# Tuning a minibinder against a PadR domain

The target is a bacterial protein containing the N-terminal domain of a PadR transcription regulator.

Target sequence: MGISTIKVLHSVAAGCCYGFDIMDATGLPSGTVYPALSRLERSGLLKARWEDHKKAQRDKRPARKYYTITRLGEAALDEAGAYIRELERMLPAAPGHAGTVRR

Its site includes a helical face bearing F20, M23, S30 and Y34, strands bearing W50 and K65, and a loop from P62 to R64. The starting minibinder, 74 residues long, meets it mainly through strands of its own.

Starting sequence: MHLESKNYDVQVFLDEDEGKKIFQLNLNHKKRKGEPGGQYMFRSLDELLDYIKNYKFEDEDFKEYLIEEIKKHF

A model of the two together, with the target as the first chain:
């Protein structure tokens, strides 16, 4: 799972449920976010749903697509986090990074 | 179908919801100005086109072009 896909999955876990909000939270373009959402849904890590027809009708707008993280997605995100932390421990301290906070 | 301009990234394609054919619109305003975009479902081409006609695009030329391209494609 690539870094962009991890960012997308994390944003959904953090409460971003619409594609627009995910793009906003991640800073990623639609050409990256929409394929990542599709891959995550196909893999069972996210569930995509349409808003209820009656609710959308009441609000006089089209139904929107929204995403929720699955239990499998939560496990994958935890695993990705552990992997990223392990890679950090394996990286040598670069001379220019020795006194710098990584954030 | 996929159209991109300076201010917008638009995708329109057929999809399915509960066994019914739908039109999905992915509309993104790249600069986050004006009306925000989203991923929307429409039950017919007419509903999709009506939404686009009433959407406040920053560029009316792009709006007209998008409408024409959707009509040609579907």
């Amino acid at each position: 799972m690539g870094i962009s896909t991890i960012k997308v999955l994390h944003s959904v876990a953090a409460g971003c449920c619409y594609g627009f909000d995910i793009m906003d939270a991640t800073g990623l373009p639609s050409g990256t976010v929409y394929p990542a959402l599709s891959r995550l849904e196909r893999s069972g890590l996210l569930k995509a749903r349409w808003e209820d027809h009656k609710k959308a009708q009441r609000d006089k707008r089209p139904a929107r697509k929204y995403y929720t993280i699955t239990r499998l997605g939560e496990a994958a995100l935890d695993e990705a986090g552990a992997y990223i932390r392990e890679l950090e421990r394996m990286l040598p301290a670069a001379p220019g990074h020795a006194g710098t906070v990584r954030r | 179908m996929h159209l991109e301009s300076k201010n917008y990234d638009v995708q329109v394609f057929l999809d399915e919801d509960e066994g019914k054919k739908i039109f999905q619109l992915n509309l993104n305003h790249k600069k986050r100005k004006g009306e925000p975009g989203g991923q929307y479902m429409f039950r017919s081409l007419d509903e999709l086109l009506d939404y686009i006609k009433n959407y406040k695009f920053e560029d009316e030329d792009f709006k007209e072009y998008l409408i024409e391209e959707i009509k040609k494609h579907f």

All structures and binding outcomes here are computed, not measured. Each candidate makes one or more swaps in the working design, the best binder so far, and is compared with it.

## 1. N26W

Binder N26, on strand 3, rests against target Y34. Would N26W be worth keeping?

Result: No, predicted binding declines.

Tryptophan still touches Y34 but finds no new partner, so its bulk seems to buy nothing in this setting. The starting design stays.

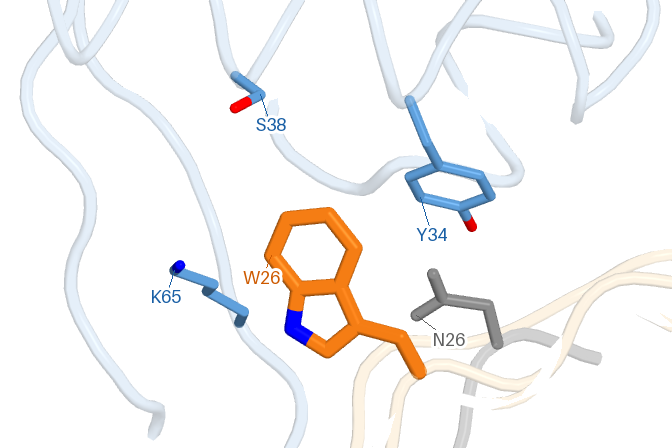
N26W near target Y34, S38 and K65, with the old side chain gray, the new one orange and target residues blue. Each close-up shows one of several predicted models, with close polar atoms joined by dashes; a bond that most other predictions lack is treated as absent in the text.

## 2. D15E + D17S

On binder strand 2, D15 has no steady partner and D17 lies against target W50. Would this pair make the binder better?

Result: Probably not; it looks far worse.

The complex cannot be modelled reliably. Serine may offer W50 too little surface, but neither swap is tested alone, and both are dropped.

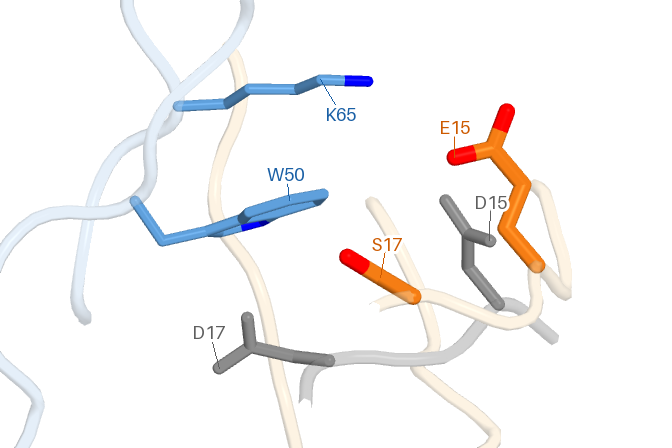
D15E and D17S with target W50 and K65.

## 3. D17V

How would replacing only binder D17, the neighbor of target W50, with valine change the interaction?

Result: It is predicted to weaken it.

Valine keeps touching W50, but binder I22 loses its contact with that ring. A short, branched hydrophobic group may fit this corner poorly. D17 stays.

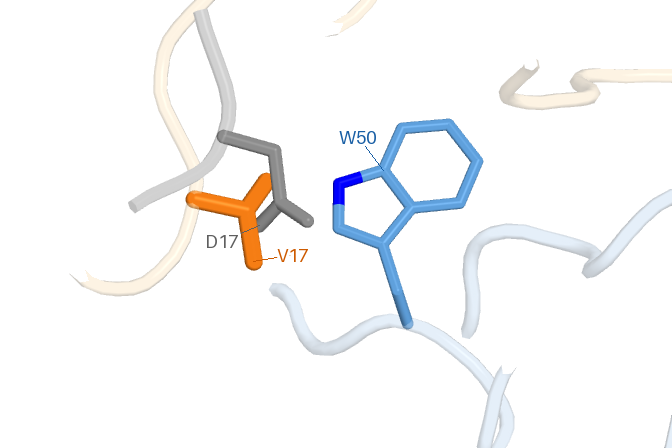
D17V beside target W50.

## 4. Q39T + R43H

Binder Q39, on strand 4, touches target Y34, pairs backbones with K65 and hydrogen-bonds to Y67. Binder R43, in a loop, meets target H53. How does Q39T + R43H rate?

Result: Harmful to binding, most likely.

No dependable binding arrangement emerges. Both replacements are shorter and may fall short of their partners. Neither is kept.

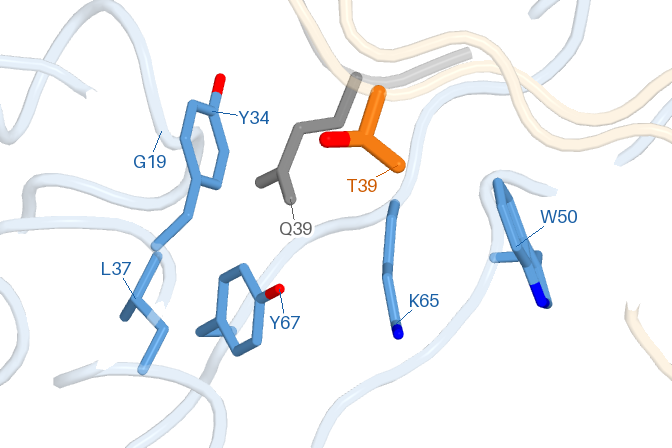
Q39T among target Y34, K65 and Y67.

## 5. N28Y + Q39K + Y40F

Binder N28 touches target M23 and S30, binder Q39 meets target Y34, K65 and Y67, and binder Y40 lies along target P62 and R64. What is the expected outcome of these swaps?

Result: Probably diminished binding.

The new tyrosine trades M23 for Y34. The lysine keeps the old partners and adds a hydrogen bond to target S38, while the phenylalanine preserves its contacts. Placing lysine beside target K65 may cost something, but the contacts single out no culprit. The set is dropped.

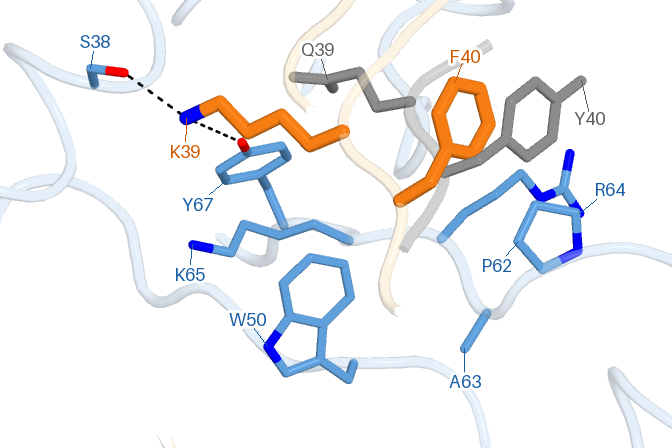
Q39K and Y40F near target S38, P62, R64, K65 and Y67.

## 6. D15E + N28D

Binder D15 lacks a steady contact, and binder N28 sits against target M23 and S30. Would this pair be worth keeping?

Result: Yes, predicted binding improves.

The aspartate retains both contacts and adds a hydrogen bond to S30, whose hydroxyl is a natural partner for a carboxylate. The longer glutamate just reaches the positively charged target K65. Either could help, and both enter the working design.

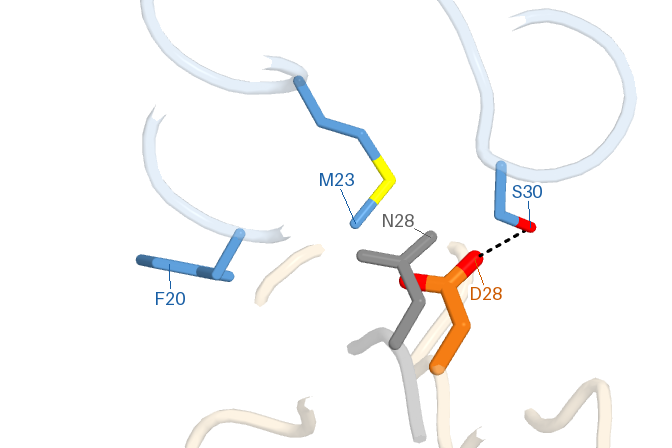
N28D with target F20, M23 and S30.

## 7. Q11F + N26W + L27I

Binder Q11, on strand 2, and L27, on strand 3, only graze target Y34, while binder N26 rests against it. Would these swaps make the binder better?

Result: Probably yes, by a large margin.

F11 lies against target S30 and Y34. W26 now nestles among target G19, F20, M23, S30, Y34 and L37, hydrogen-bonding to S30, and I27 brushes target F20. Binder D9 gains packing with S30, binder F13 reaches Y34, and binder E15 forms a salt bridge with target K65. Binder R32 and P36 lose contacts with M23 and F20, respectively.

Tryptophan's broad ring suits this largely hydrophobic pocket. Since N26W hurt in candidate 1, its value apparently depends on the surrounding residues. All three swaps are carried forward.

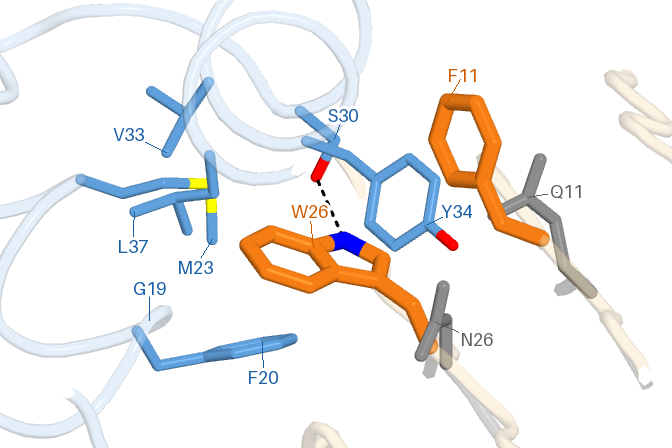
Q11F and N26W among target F20, M23, S30, Y34 and L37.

## 8. F11Q

Binder F11 covers target S30 and Y34. How would restoring glutamine change the interaction?

Result: It is predicted to weaken it greatly.

Glutamine hydrogen-bonds to S30 but gives up the packing against Y34. Binder D9 and D28 lose packing with S30, and binder W26 loses its hydrogen bond there. This single swap shows that F11 matters in the model, perhaps by helping seat its neighbors. F11 stays.

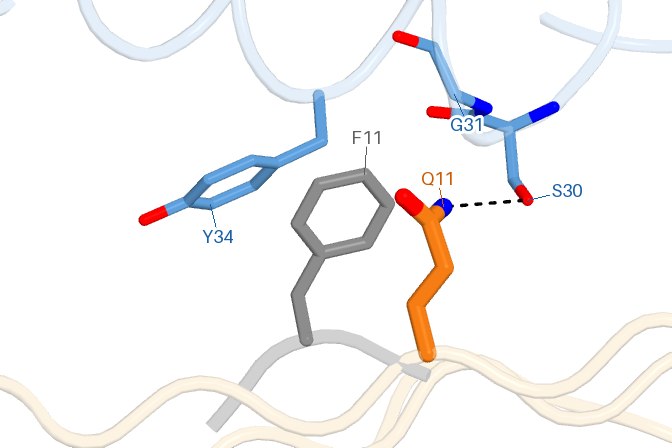
F11Q beside target S30, G31 and Y34.

## 9. M41L + R43Y

Binder M41 touches target W50 and pairs backbones with A63, while binder R43 now hydrogen-bonds to target H53. How does M41L + R43Y rate?

Result: Very harmful to binding, most likely.

The binder's placement becomes uncertain. Branched leucine may fit beside W50 less easily than flexible methionine, or tyrosine may miss H53. Both are discarded.

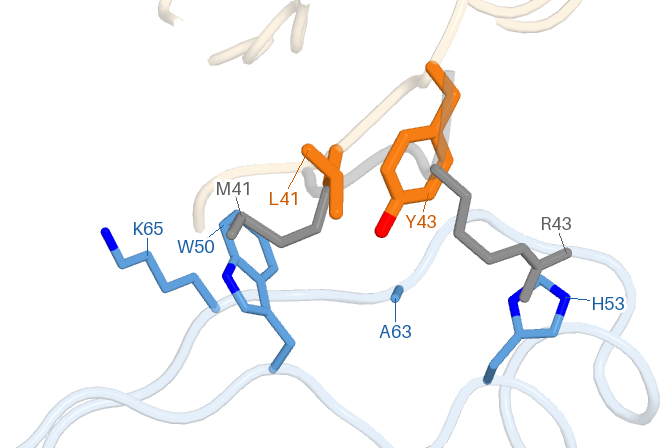
M41L and R43Y near target W50, H53 and A63.

## 10. W26F

Binder W26 occupies the target pocket between F20, M23, Y34 and L37 and hydrogen-bonds to S30. What is the expected outcome of W26F?

Result: Probably much diminished binding.

No convincing complex is predicted. Phenylalanine is smaller and lacks the ring NH that can donate a hydrogen bond, so being aromatic is apparently not enough. W26 stays.

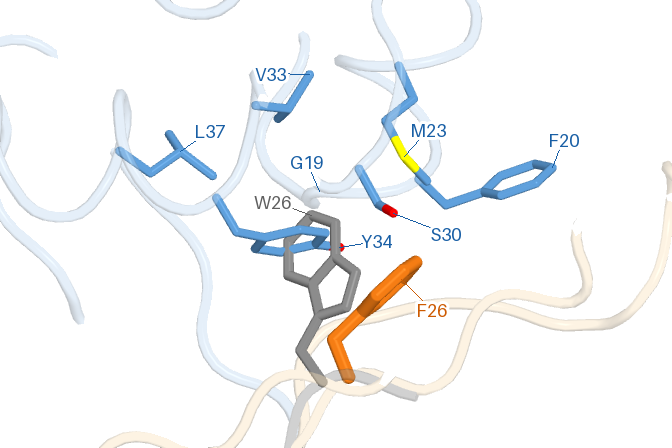
W26F surrounded by target F20, M23, S30, Y34 and L37.

## 11. D28E + Y40R + R43S

Binder D28 touches target F20 and hydrogen-bonds to S30. Binder Y40 meets target P62 and R64, and binder R43 bonds to target H53. Would these swaps be worth keeping?

Result: No, predicted binding declines sharply.

Without a trustworthy structure, the reasons are guesses: glutamate may overshoot S30, arginine may repel R64, and serine may not reach H53.

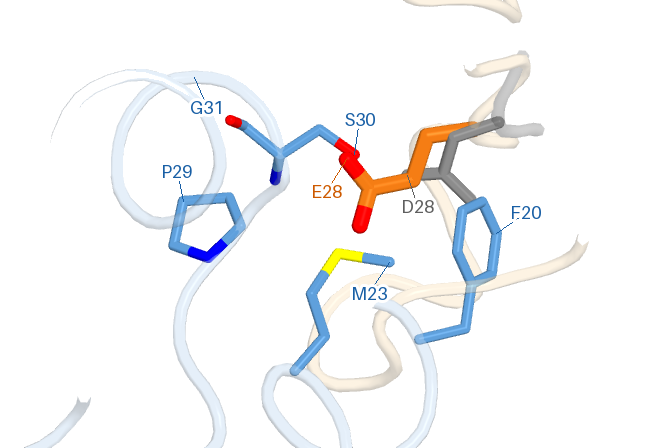
D28E overlaid on the working design's pose, near target F20, M23 and S30.

## 12. F11W + D28N + R43Y

Binder F11 lies against target S30 and Y34, while binder D28 and R43 hydrogen-bond to target S30 and H53, respectively. Would these swaps make the binder better?

Result: Probably not; it looks far worse.

The model finds no reliable fit. Tryptophan could crowd position 11, but the other swaps may equally be responsible. None is kept.

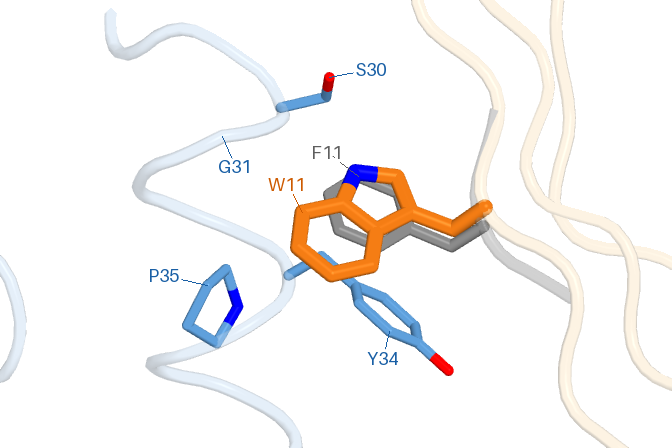
F11W near target S30, G31 and Y34.

## 13. I27Y + M41A + F42R

Binder I27 brushes target F20, while binder M41 and F42 rest against target W50 and P62, respectively. How would these swaps change the interaction?

Result: They are predicted to weaken it severely.

The docking is unresolved. Alanine removes most of the side chain facing W50, and arginine puts a charge where a ring met proline. Either could plausibly hurt, as could I27Y, and the set is dropped.

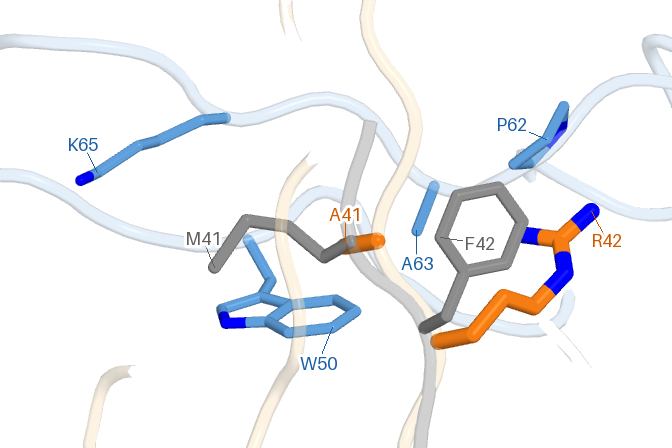
M41A and F42R superimposed on the working design's pose, beside target W50, P62 and A63.

## 14. F11I + I27L + R32V

Binder F11 contacts target S30 and Y34, binder I27 grazes target F20, and binder R32 forms a salt bridge with target D24. How does this combination rate?

Result: Very harmful to binding, most likely.

No clear binding mode is found. Isoleucine lacks a flat ring to lay against Y34, and valine cannot form a salt bridge, though the costs cannot be separated. The working design stands.

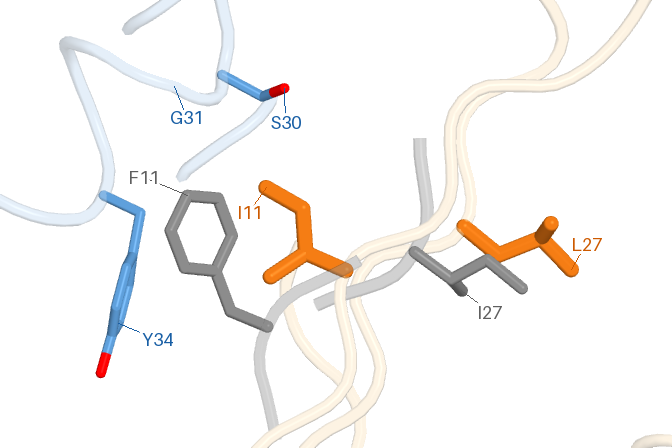
F11I and I27L, with target S30, G31 and Y34.

## 15. D17E + I27L

Binder D17 touches target W50, and binder I27 skims target F20. What is the expected outcome of this pair?

Result: Probably much diminished binding.

Glutamate has no steady target contact, leucine still skims F20, and binder Q24 loses packing with target Y34. Losing contact with W50 may matter, but I27L also appeared in candidate 14 and cannot be cleared. Both are dropped.

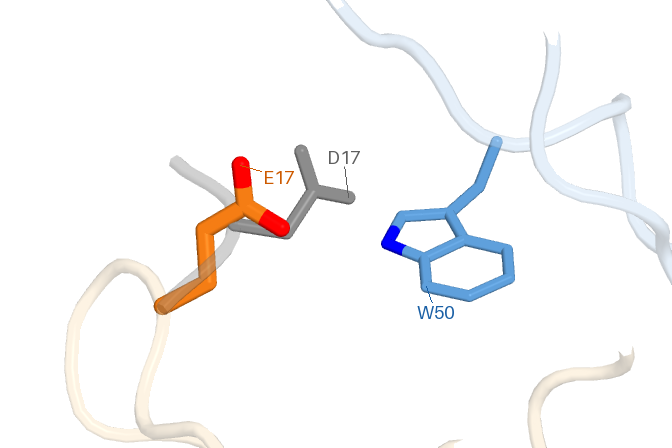
D17E near target W50.

## 16. F11Y + Y40L

Binder F11 sits against target S30 and Y34, and binder Y40 against target P62 and R64. Would this pair be worth keeping?

Result: No, predicted binding declines steeply.

Both replacements keep those partners. The tyrosine adds hydrogen bonds to S30 and the backbone of target G31, and binder Q39 gains contact with Y34. However, binder D9, Q24 and W26 lose packing with target S30, Y34 and F20, respectively. The hydroxyl may nudge the interface out of place, or leucine may cover the loop less well.

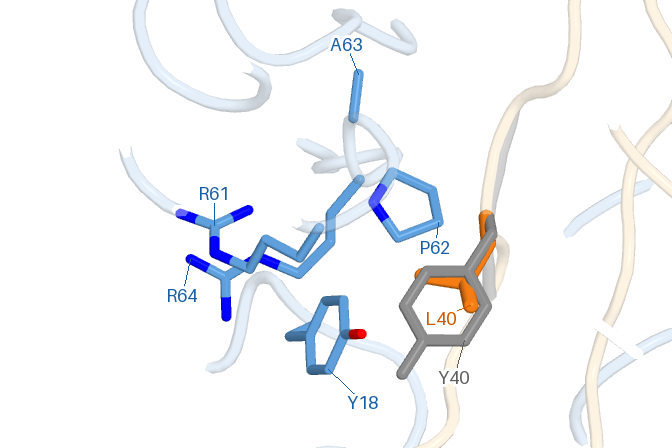
Y40L beside target P62, A63 and R64.

## 17. D17Y

Binder D17 rests against target W50. Would tyrosine here make the binder better?

Result: Probably, yes.

Y17 lies against target R49 and W50 and hydrogen-bonds to the W50 backbone, while binder E15 gains packing with W50. Tyrosine offers a broad face and a polar tip, a combination that valine, serine and glutamate lack and that likely explains the gain. D17Y joins the working design.

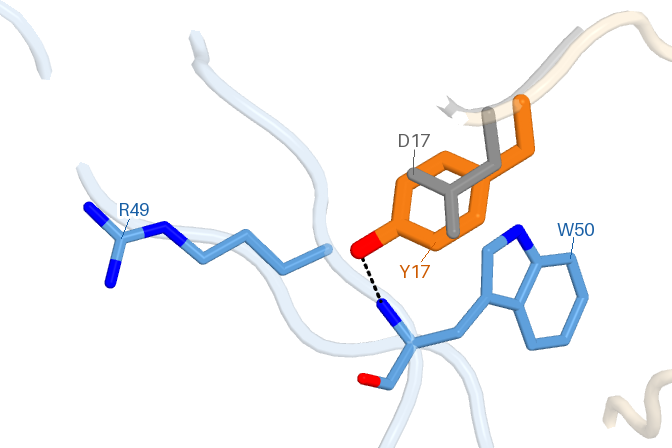
D17Y with target R49 and W50.

## 18. F13Y

Binder F13, on strand 2, touches target Y34. How would F13Y change the interaction?

Result: It likely wouldn't change it.

Tyrosine keeps the Y34 contact. Binder Q39 gains a backbone hydrogen bond with target Y18, while binder E15 loses packing with target W50. The hydroxyl seems tolerated without helping, so F13 stays.

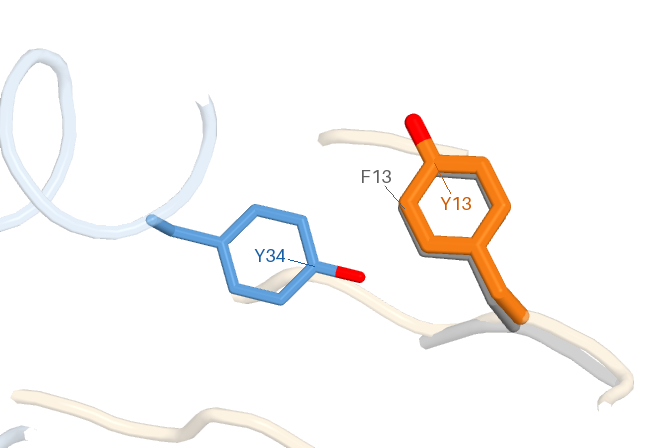
F13Y beside target Y34.

## The final design

Candidate 17 is the best overall, carrying Q11F + D15E + D17Y + N26W + L27I + N28D. It has a confidently modelled interface and is predicted to bind far better than the starting design.

Final sequence: MHLESKNYDVFVFLEEYEGKKIFQLWIDHKKRKGEPGGQYMFRSLDELLDYIKNYKFEDEDFKEYLIEEIKKHF

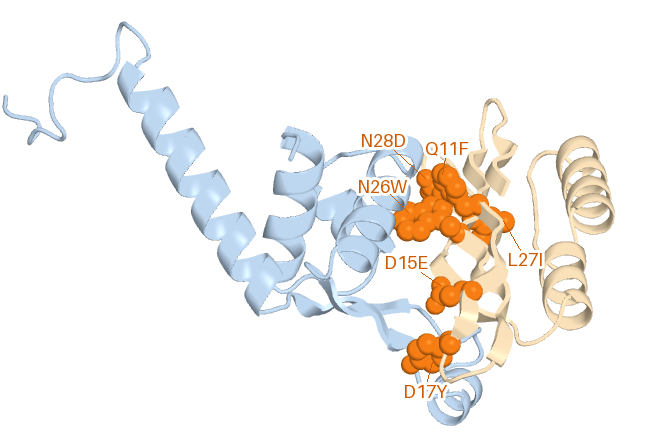
The final complex, with the target pale blue, the binder pale orange and side chains that differ from the start as orange spheres.

## What this target wants

On the helical face, the predictions favor binder W26 in the hydrophobic pocket, with F11 alongside covering target S30 and Y34. Single swaps support both, and tryptophan appears to pay off only with suitable neighbors. Binder position 13 accepts phenylalanine or tyrosine.

Beside target R49 and W50, they favor tyrosine at binder position 17. Binder D28 hydrogen-bonds to target S30, and binder E15 pairs with target K65 despite the nearby like charge of target E41. The separate contributions of these acids, and of binder I27, remain unknown.

The predictions also favor leaving binder Q39 through R43 intact, with its backbone bonds to target A63 and K65 and its rings against P62, and keeping the salt bridge from binder R32 to target D24. That evidence comes only from combined swaps.

The clearest things to avoid are shrinking binder W26 to phenylalanine, putting glutamine at position 11 and putting valine at position 17. Extra hydrogen bonds gave no predicted advantage when the packing around target S30 and Y34 was lost with them.